The target is a bacterial protein containing a polymerase beta nucleotidyltransferase domain. The site centres on its N-terminal loop and the helix that follows, and the binder is an antibody Fv.

Target sequence: MPRGLNVEPRHWNIIQAILMQEVPDREVRAFGSRVKASAKPHSDLDLVVMGDVALDIATQARLNDAFAESDLPWRVDVVDWATTSEAFRELIQQHTVVLQHGR

Starting antibody: VH: QVQLQQSGPRLVRPSQTLSLTCAISGDSITSSGYSWSWIRQSPSRGLEWLGHTIVYYRGLDDYAVSVKSRITVNPDTSRNQFTLQLNSVTPEDTALYYCARGGWGGGAPNNAFDYWGQGTLVTVSS VL: QSALTQPASVSGSPGQSITISCTGTSSVPRGYGFVSWYQQHPDKAPKVLLYEVSKRPSGVSSRFSGSKSGNTASLTISGLQAEDQADYHCSSIDSSGEFVFGGGTKLTVL

Predicted starting complex, target first:
């Protein structure tokens, strides 16, 4: 489990499995409330897929579907760094935890 | 060099608590990237993961749903050991019990169990 | 009952290669990147052979290799030796995030 990620061990196993299955080659980071002291039991998990190349539509769809169909008890919002505004990138970078480095 | 040494009673009566201890040498229970699990084996159910404690990550624990209401895994960092307590046992809890170290959160071997105790055959009967 | 299905037994002769399959049900497909394999001799604890499908821990012979295709992972043992006669278990993570094991495969070396 990455240090600073506020999720239960069981939920981390599910997150890790989805990321490794769907985007094994990409660095993925968590941001938002789950990497801050403000996480609540029902808080969303905010993820960002790093890199300068946007995810193709099929990969984005599979990733979103995998999280939506999972047994995770909260929503998972996935942001694509390549298509994100400069202003939002600055917000994300304030606090991140790396979940997967990529291959 | 890492060794897990188990101890505890081999006969337990129904409705009592099964208690086992796993002593660790050659590694620390607090070592980063490792979880400390109990796994049991029976002819009818095969290998079953029961639960773990993840001492290096805030001492978080997690348990299999099938036993969650009856199980506790307790670390003892000062003695470098961890225990299993399984309450209200029935004959269905008769099995060979192992403790094991696993890689967790990226520790190698990630999500697998590389060192196992010698096993303790526990019989639950009157 | 097991979320991971293995054949009950396989056999081979010394020097041959054999493959043991491990097939996930719908409850396991998301965890298949974390398949691990264990060898268990009689009256001994399991010994990890592979993790994350194909990675070998230090000290494990290169005769043991792993792969996956779809919902099926495979352990291949090349150059069979008499000491390979044992039970083999696969393991993964199910849809609820728990570790699960296959029912095991008994390998007989003839």
């Amino acid at each position: 489990m990455p240090r600073g990620l506020n999720v239960e061990p069981r939920h981390w196993n599910i997150i890790q499995a989805i990321l490794m299955q769907e985007v094994p080659d990409r660095e993925v980071r968590a941001f938002g409330s789950r990497v801050k002291a403000s996480a609540k039991p029902h808080s969303d998990l905010d993820l960002v897929v790093m890199g300068d190349v946007a995810l193709d539509i099929a990969t984005q769809a599979r990733l979103n579907d995998a999280f939506a169909e999972s047994d995770l008890p909260w929503r998972v919002d996935v942001v694509d760094w390549a298509t994100t505004s400069e202003a939002f990138r600055e917000l994300i970078q304030q606090h991140t935890v790396v979940l997967q480095h990529g291959r | 060099q890492v060794q897990l040494q188990q101890s505890g009673p081999r006969l337990v009566r129904p409705s009592q608590t099964l208690s086992l201890t796993c002593a660790i040498s050659g590694d620390s229970i607090t070592s980063s990237g490792y979880s400390w699990s109990w796994i049991r084996q029976s002819p009818s159910r095969g290998l079953e993961w029961l639960g773990h404690t993840i001492v290096y990550y805030r001492g978080l624990d997690d348990y299999a749903v099938s036993v969650k209401s009856r199980i506790t895994v307790n670390p003892d960092t000062s003695r470098n050991q961890f225990t299993l307590q399984l309450n209200s046992v029935t004959p269905e809890d008769t099995a060979l019990y192992y403790c094991a170290r696993g890689g967790w959160g990226g520790g190698a071997p990630n999500n697998a169990f590389d060192y196992w105790g010698q096993g303790t055959l526990v019989t639950v009967s009157s | 009952q097991s979320a991971l299905t293995q054949p009950a037994s396989v056999s081979g002769s010394p020097g041959q290669s054999i493959t043991i399959s491990c097939t996930g049900t719908s409850s396991v497909p998301r965890g298949y990147g974390f398949v691990s394999w264990y060898q268990q001799h009689p009256d001994k604890a399991p010994k990890v052979l592979l993790y994350e499908v194909s990675k070998r821990p230090s000290g494990v012979s290169s005769r043991f290799s792993g792969s996956k295709s779809g919902n099926t992972a495979s352990l291949t043992i090349s150059g069979l030796q008499a000491e390979d006669q044992a039970d083999y278990h696969c393991s993964s993570i199910d849809s609820s995030g728990e570790f699960v094991f296959g029912g095991g495969t008994k390998l007989t070396v003839l």

Every structure and outcome here is a computational prediction, untested by experiment. Residues are numbered sequentially along each chain, not by an antibody scheme. Each variant makes one substitution in the template, meaning the best design so far, and is compared with it.

## Heavy-chain Gly105Glu

Does the antibody attach better after heavy-chain Gly105Glu?

Prediction: No, it attaches far less well. This CDR-H3 glycine only grazes target Met1 and Trp12. With glutamate, the antibody cannot be placed reliably, so there are no new contacts to explain the loss on this template.

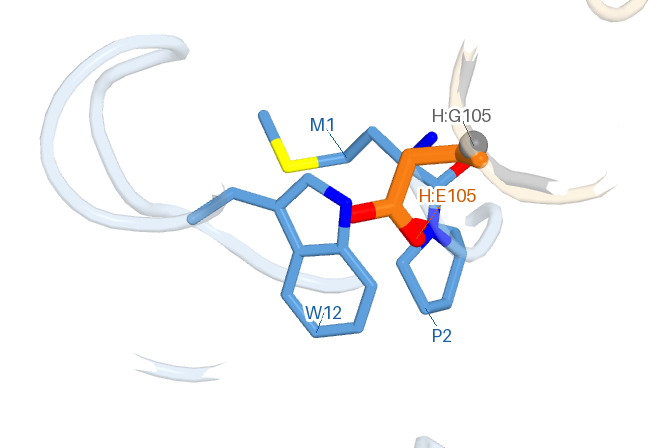
Overlay of heavy-chain Gly105Glu near target Met1, Pro2 and Trp12, with the old residue gray, the new one orange and the target blue. Here and below, any dashes link polar atoms that lie close in one sampled model; the discussion ignores those that don't recur across predictions.

## Heavy-chain Gly106Pro

What happens to binding with heavy-chain Gly106Pro?

Prediction: Binding increases greatly. Glycine at this CDR-H3 position makes no lasting contact, whereas proline rests against target Pro2, Trp12, Leu99 and His101. Its ring probably suits this largely nonpolar patch while stiffening the loop. Heavy-chain Tyr56 and Tyr57 also gain contacts with the target's N-terminal loop, though heavy-chain Asn110 loses its hydrogen bond to target Gln16. This variant becomes the template.

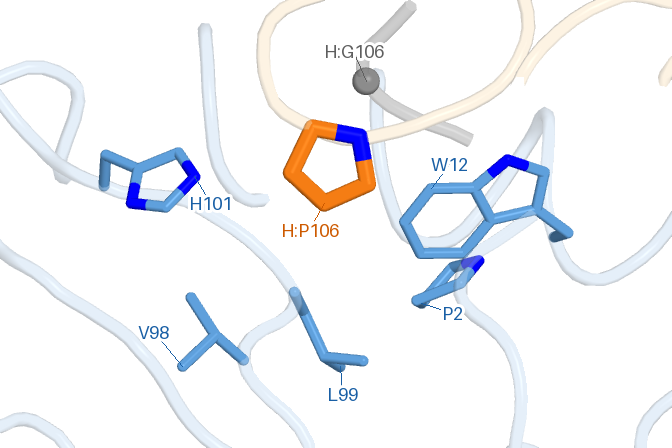
Overlay of heavy-chain Gly106Pro near target Pro2, Trp12, Leu99 and His101.

## Heavy-chain Ile54Leu

Does heavy-chain Ile54Leu sacrifice binding strength?

Prediction: Yes, strength is sacrificed. In CDR-H2, isoleucine lies against target Pro9, but leucine meets target Met1 instead. Despite gains in CDR-H3, heavy-chain Tyr56 loses its backbone hydrogen bond to target Arg3. Where the side chain branches seems to matter.

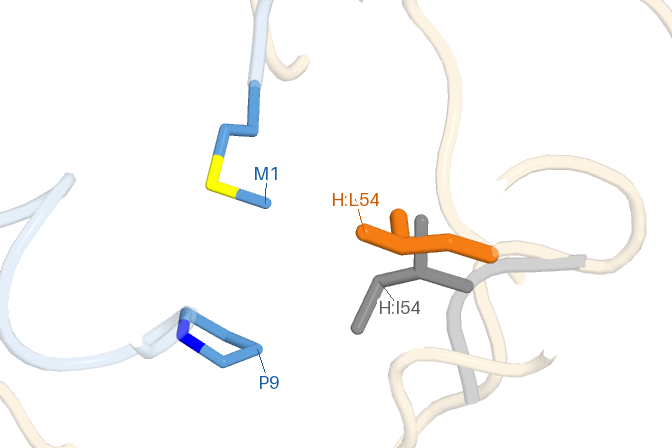
Heavy-chain Ile54Leu beside target Met1 and Pro9.

## Light-chain Ser96Gly

Does light-chain Ser96Gly strengthen the antibody's hold?

Prediction: No, binding gets weaker. Both residues at this CDR-L3 position merely brush target Arg10, Ile14 and Asp71, so contacts do not explain the drop. Glycine may make the loop too flexible.

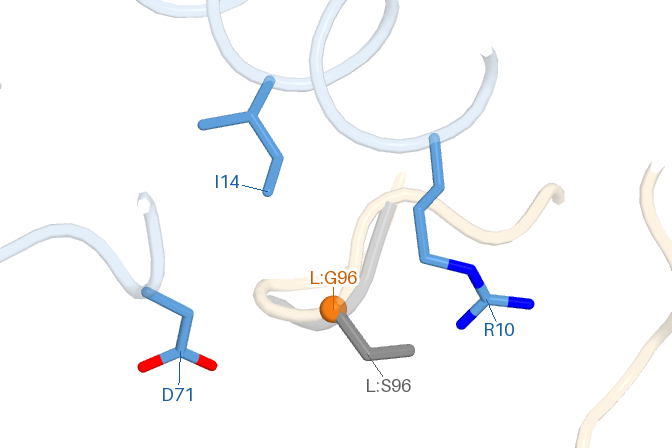
Light-chain Ser96Gly near target Arg10, Ile14 and Asp71.

## Heavy-chain Asn110Glu

Does heavy-chain Asn110Glu improve binding, or is it a liability?

Prediction: It is a serious liability. The template's CDR-H3 asparagine sits just within reach of target Gln16, and the variant has no dependable bound structure. A longer, charged side chain may be hard to accommodate here.

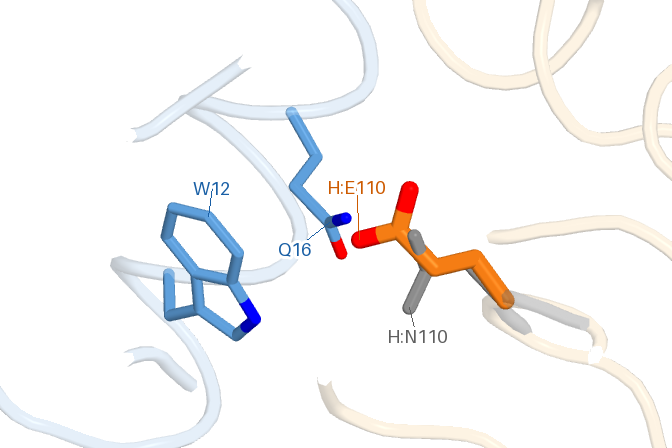
Overlay of heavy-chain Asn110Glu near target Trp12 and Gln16.

## Heavy-chain His52Arg

Does the antibody attach better with heavy-chain His52Arg?

Prediction: No, it attaches much less well. The CDR-H2 histidine skims target Pro9. Arginine also approaches target Arg10 and Asn13 without gripping either, while heavy-chain Tyr57 and Trp104 lose contacts. Extra length and a positive charge near target Arg10 may unsettle the interface.

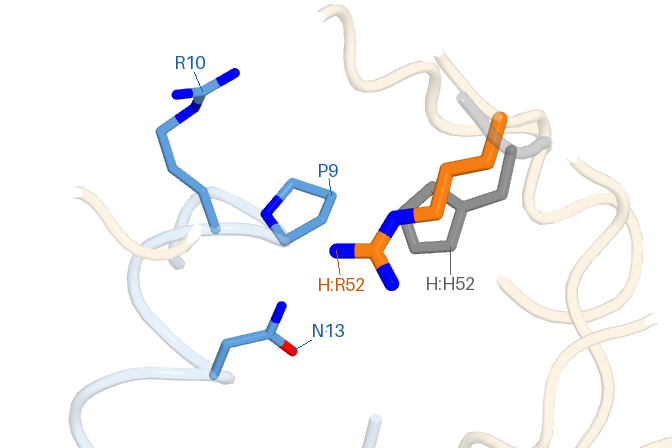
Heavy-chain His52Arg beside target Pro9, Arg10 and Asn13.

## Light-chain Tyr32Leu

How does binding respond to light-chain Tyr32Leu?

Prediction: Binding increases. The CDR-L1 tyrosine hardly reaches target Gln21, and leucine has no consistent target partner. Heavy-chain Arg58 gains a hydrogen bond to the backbone of target Val7, but nothing local explains the benefit. The leucine joins the template.

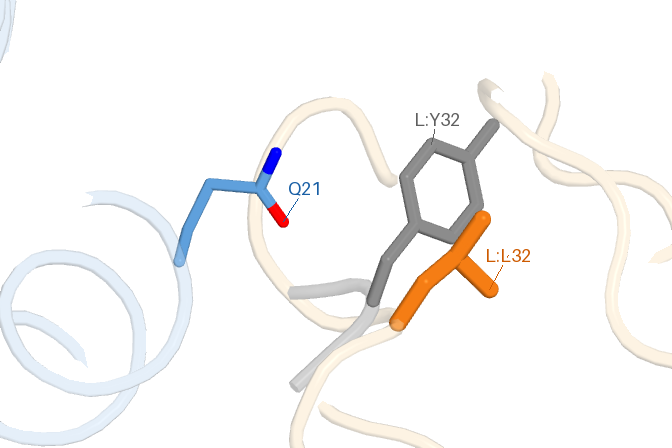
Light-chain Tyr32Leu near target Gln21.

## Heavy-chain Pro106Gly

Does heavy-chain Pro106Gly cost binding strength?

Prediction: Yes, strength is lost. Returning to glycine removes the ring's packing against target Pro2, Trp12 and Leu99, and heavy-chain Tyr56 and Tyr57 lose contacts too. This suggests that proline also helps the target's N-terminal loop settle against CDR-H2.

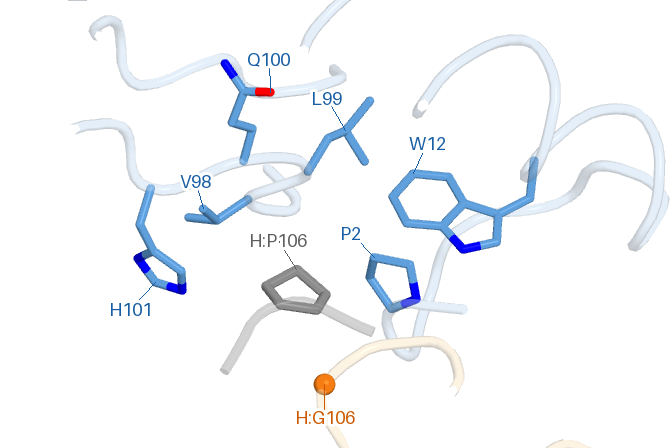
Heavy-chain Pro106Gly near target Pro2, Trp12 and Leu99.

## Heavy-chain Tyr56Phe

Does heavy-chain Tyr56Phe tighten the hold on the target?

Prediction: No, binding gets far weaker. This CDR-H2 tyrosine hydrogen-bonds to the backbone of target Met1 and, through its own backbone, to target Arg3. Phenylalanine makes neither bond, and neighbouring heavy-chain Tyr57 loses contacts with target Gly4 and Leu5. The missing hydroxyl probably anchors this stretch of loop.

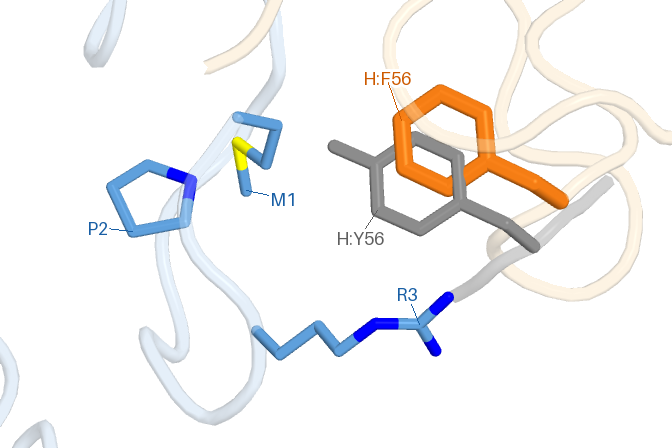
Heavy-chain Tyr56Phe beside target Met1, Pro2 and Arg3.

## Heavy-chain Pro106Glu

Is heavy-chain Pro106Glu an improvement or a liability?

Prediction: It is a liability. Glutamate touches and hydrogen-bonds to target His101 but gives up proline's contacts with target Pro2, Trp12 and Leu99. As with glycine, CDR-H2 loses contacts. A polar bond apparently cannot replace the ring's fit and rigidity.

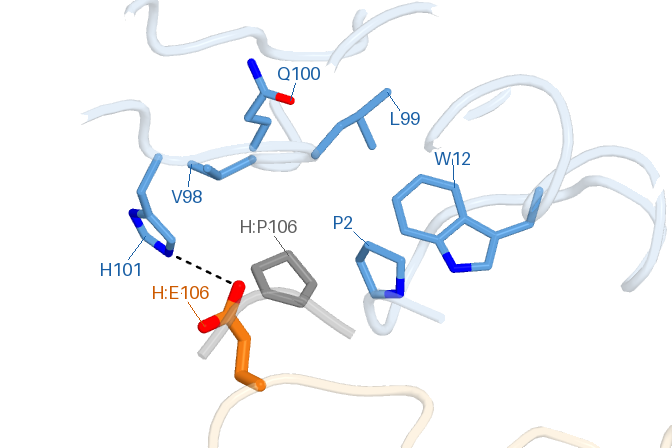
Heavy-chain Pro106Glu near target Pro2, Trp12, Leu99 and His101.

## Light-chain Gly31His

Does light-chain Gly31His make the antibody attach better?

Prediction: No, about as before. In CDR-L1, histidine presses against target Ala17, which glycine only grazes. Other light-chain contacts appear, while heavy-chain Arg58 loses its bond to target Val7. The added contact brings no clear advantage, and the template keeps glycine.

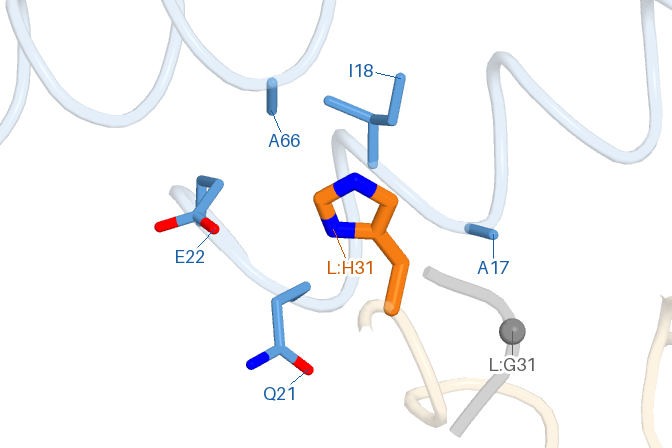
Overlay of light-chain Gly31His near target Ala17, Ile18 and Gln21.

## Heavy-chain Arg58Lys

What does heavy-chain Arg58Lys do to binding?

Prediction: Binding stays put. Lysine preserves this CDR-H2 position's positive charge and hydrogen bond to target Asn6. It drops the bond to the backbone of target Val7, which therefore looks dispensable. Arginine stays in the template.

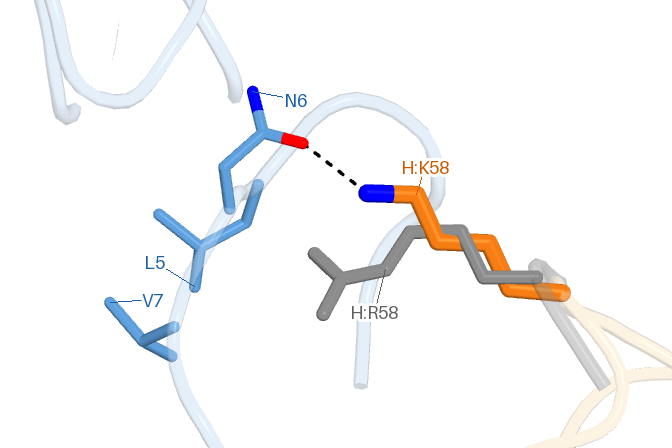
Heavy-chain Arg58Lys beside target Leu5, Asn6 and Val7.

## Heavy-chain Gly105Glu on the current template

Does heavy-chain Gly105Glu sacrifice binding strength on this template?

Prediction: No, strength improves. Glutamate packs against target Met1, where glycine makes only glancing contact. Heavy-chain Pro106 adds packing with target His101, and heavy-chain Asn111 hydrogen-bonds to target Gln16. The glutamate is carried forward.

The same substitution fares badly in the starting antibody, which lacks heavy-chain Pro106 and light-chain Leu32. The adjacent proline plausibly shapes the loop to accommodate glutamate, though no variant separates its role from the leucine's.

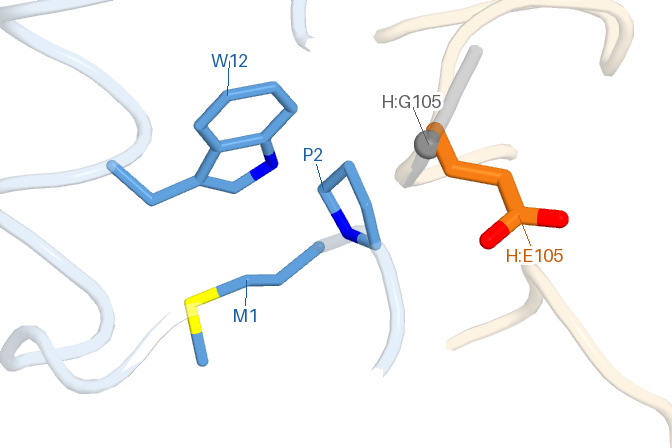
Heavy-chain Gly105Glu beside target Met1, Pro2 and Trp12.

## Light-chain Gly97Leu

Does light-chain Gly97Leu strengthen the antibody's grip?

Prediction: No, binding gets much weaker. The backbone of this CDR-L3 glycine hydrogen-bonds to target Asn13, while leucine leaves the antibody's placement uncertain. There may be no room for a side chain so close to the helix.

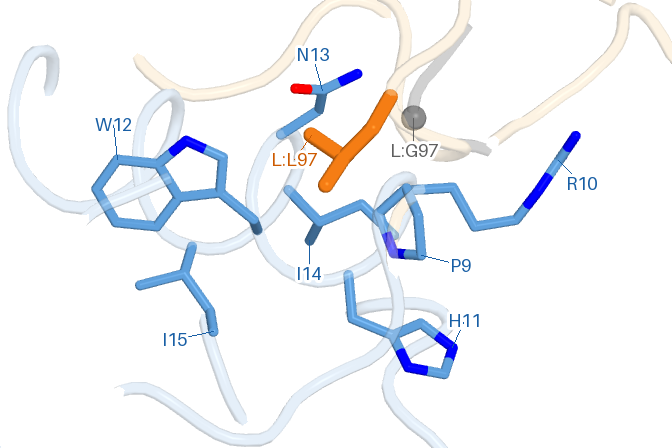
Overlay of light-chain Gly97Leu near target Arg10, Asn13 and Ile14.

## Light-chain Gly97Glu

Does light-chain Gly97Glu help binding, or is it a liability?

Prediction: It is a major liability. Replacing the glycine beside target Asn13 again yields no reliable complex. Since charged and nonpolar replacements both fare poorly, glycine's small size or backbone freedom is probably what counts.

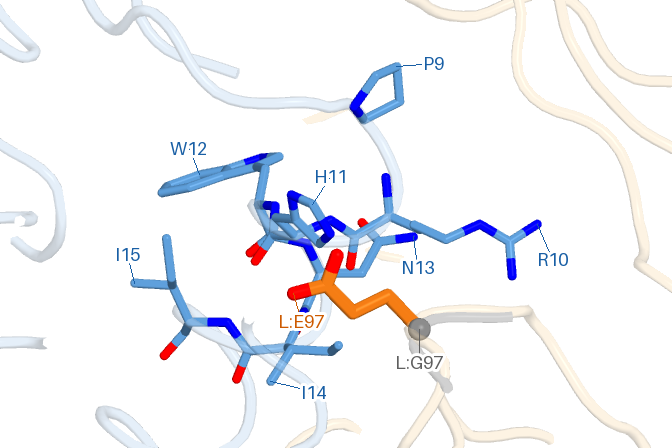
Overlay of light-chain Gly97Glu near target Arg10, Asn13 and Ile14.

## Heavy-chain Tyr57Leu

After heavy-chain Tyr57Leu, does the antibody attach better?

Prediction: No, it attaches less well. This CDR-H2 tyrosine lies along target Met1, Arg3, Gly4 and Leu5, hydrogen-bonding to that loop's backbone and to target Asn6. Leucine keeps only the packing with target Met1 and Arg3, and heavy-chain Glu105 loses its packing too. The broad ring and its hydroxyl likely both contribute.

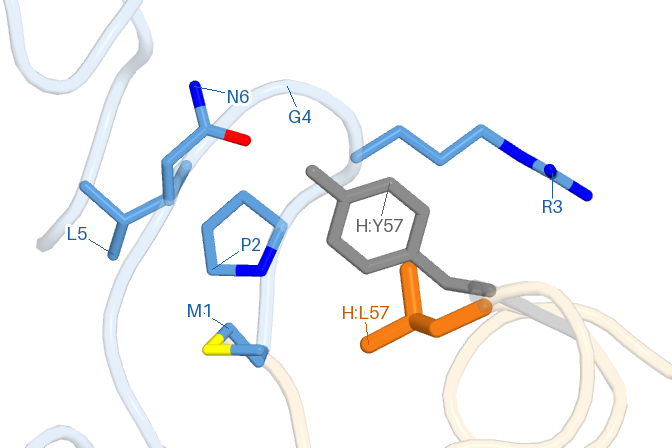
Heavy-chain Tyr57Leu along target Met1 through Asn6.

## Light-chain Phe34Leu

What happens to binding after light-chain Phe34Leu?

Prediction: Binding stays about the same. Either CDR-L1 side chain covers target Gln16, Ala17 and Met20, although with leucine, heavy-chain Asn111 loses its bond to target Gln16. Nonpolar bulk seems sufficient without an aromatic ring. The template keeps phenylalanine.

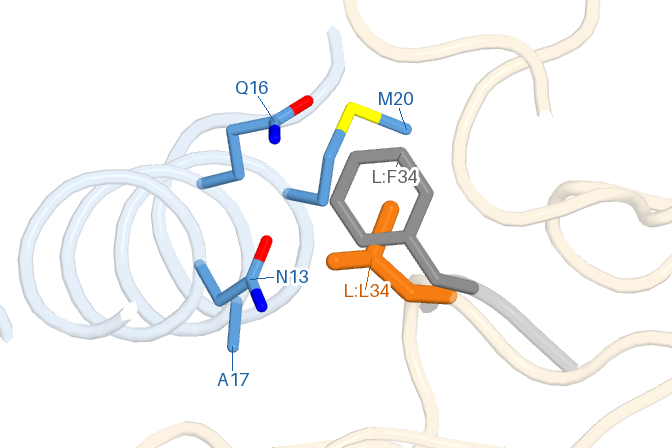
Light-chain Phe34Leu beside target Gln16, Ala17 and Met20.

## What the predictions favor

The best design combines heavy-chain Gly105Glu and Gly106Pro with light-chain Tyr32Leu, and is predicted to bind far better than the starting antibody.

Final antibody: VH: QVQLQQSGPRLVRPSQTLSLTCAISGDSITSSGYSWSWIRQSPSRGLEWLGHTIVYYRGLDDYAVSVKSRITVNPDTSRNQFTLQLNSVTPEDTALYYCARGGWEPGAPNNAFDYWGQGTLVTVSS VL: QSALTQPASVSGSPGQSITISCTGTSSVPRGLGFVSWYQQHPDKAPKVLLYEVSKRPSGVSSRFSGSKSGNTASLTISGLQAEDQADYHCSSIDSSGEFVFGGGTKLTVL

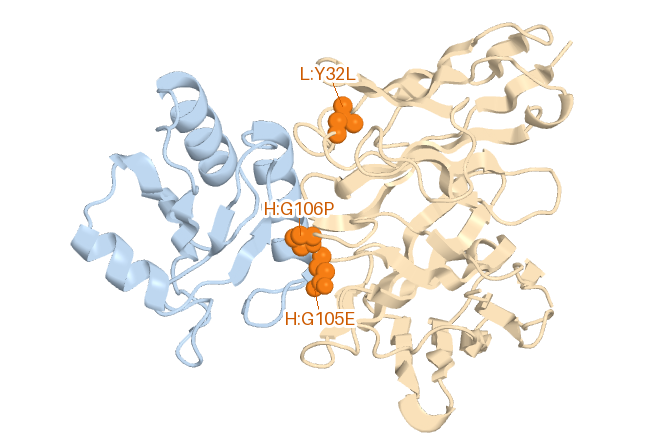
The final complex, with the target pale blue, the antibody pale orange and the substituted side chains as orange spheres.

At the target's N-terminal loop, the predictions favor tyrosines at heavy-chain 56 and 57, whose hydroxyls can bond to exposed backbone. Around target Trp12, they favor proline at heavy-chain 106, with glutamate at 105 helping only in the design that already has this proline and light-chain Leu32. Heavy-chain Trp104 spans the loop and helix, while heavy-chain Asp62 and light-chain Glu98 form salt bridges with target Arg10, though no variant tests these three.

Along the helix, the predictions favor glycine at light-chain 97, serine over glycine at 96 and leucine over tyrosine at 32. Light-chain 34 accepts phenylalanine or leucine, and heavy-chain 58 accepts arginine or lysine. Modelled binding suffers with arginine at heavy-chain 52, leucine at 54 or glutamate at 110, so even positions with modest target contact need care.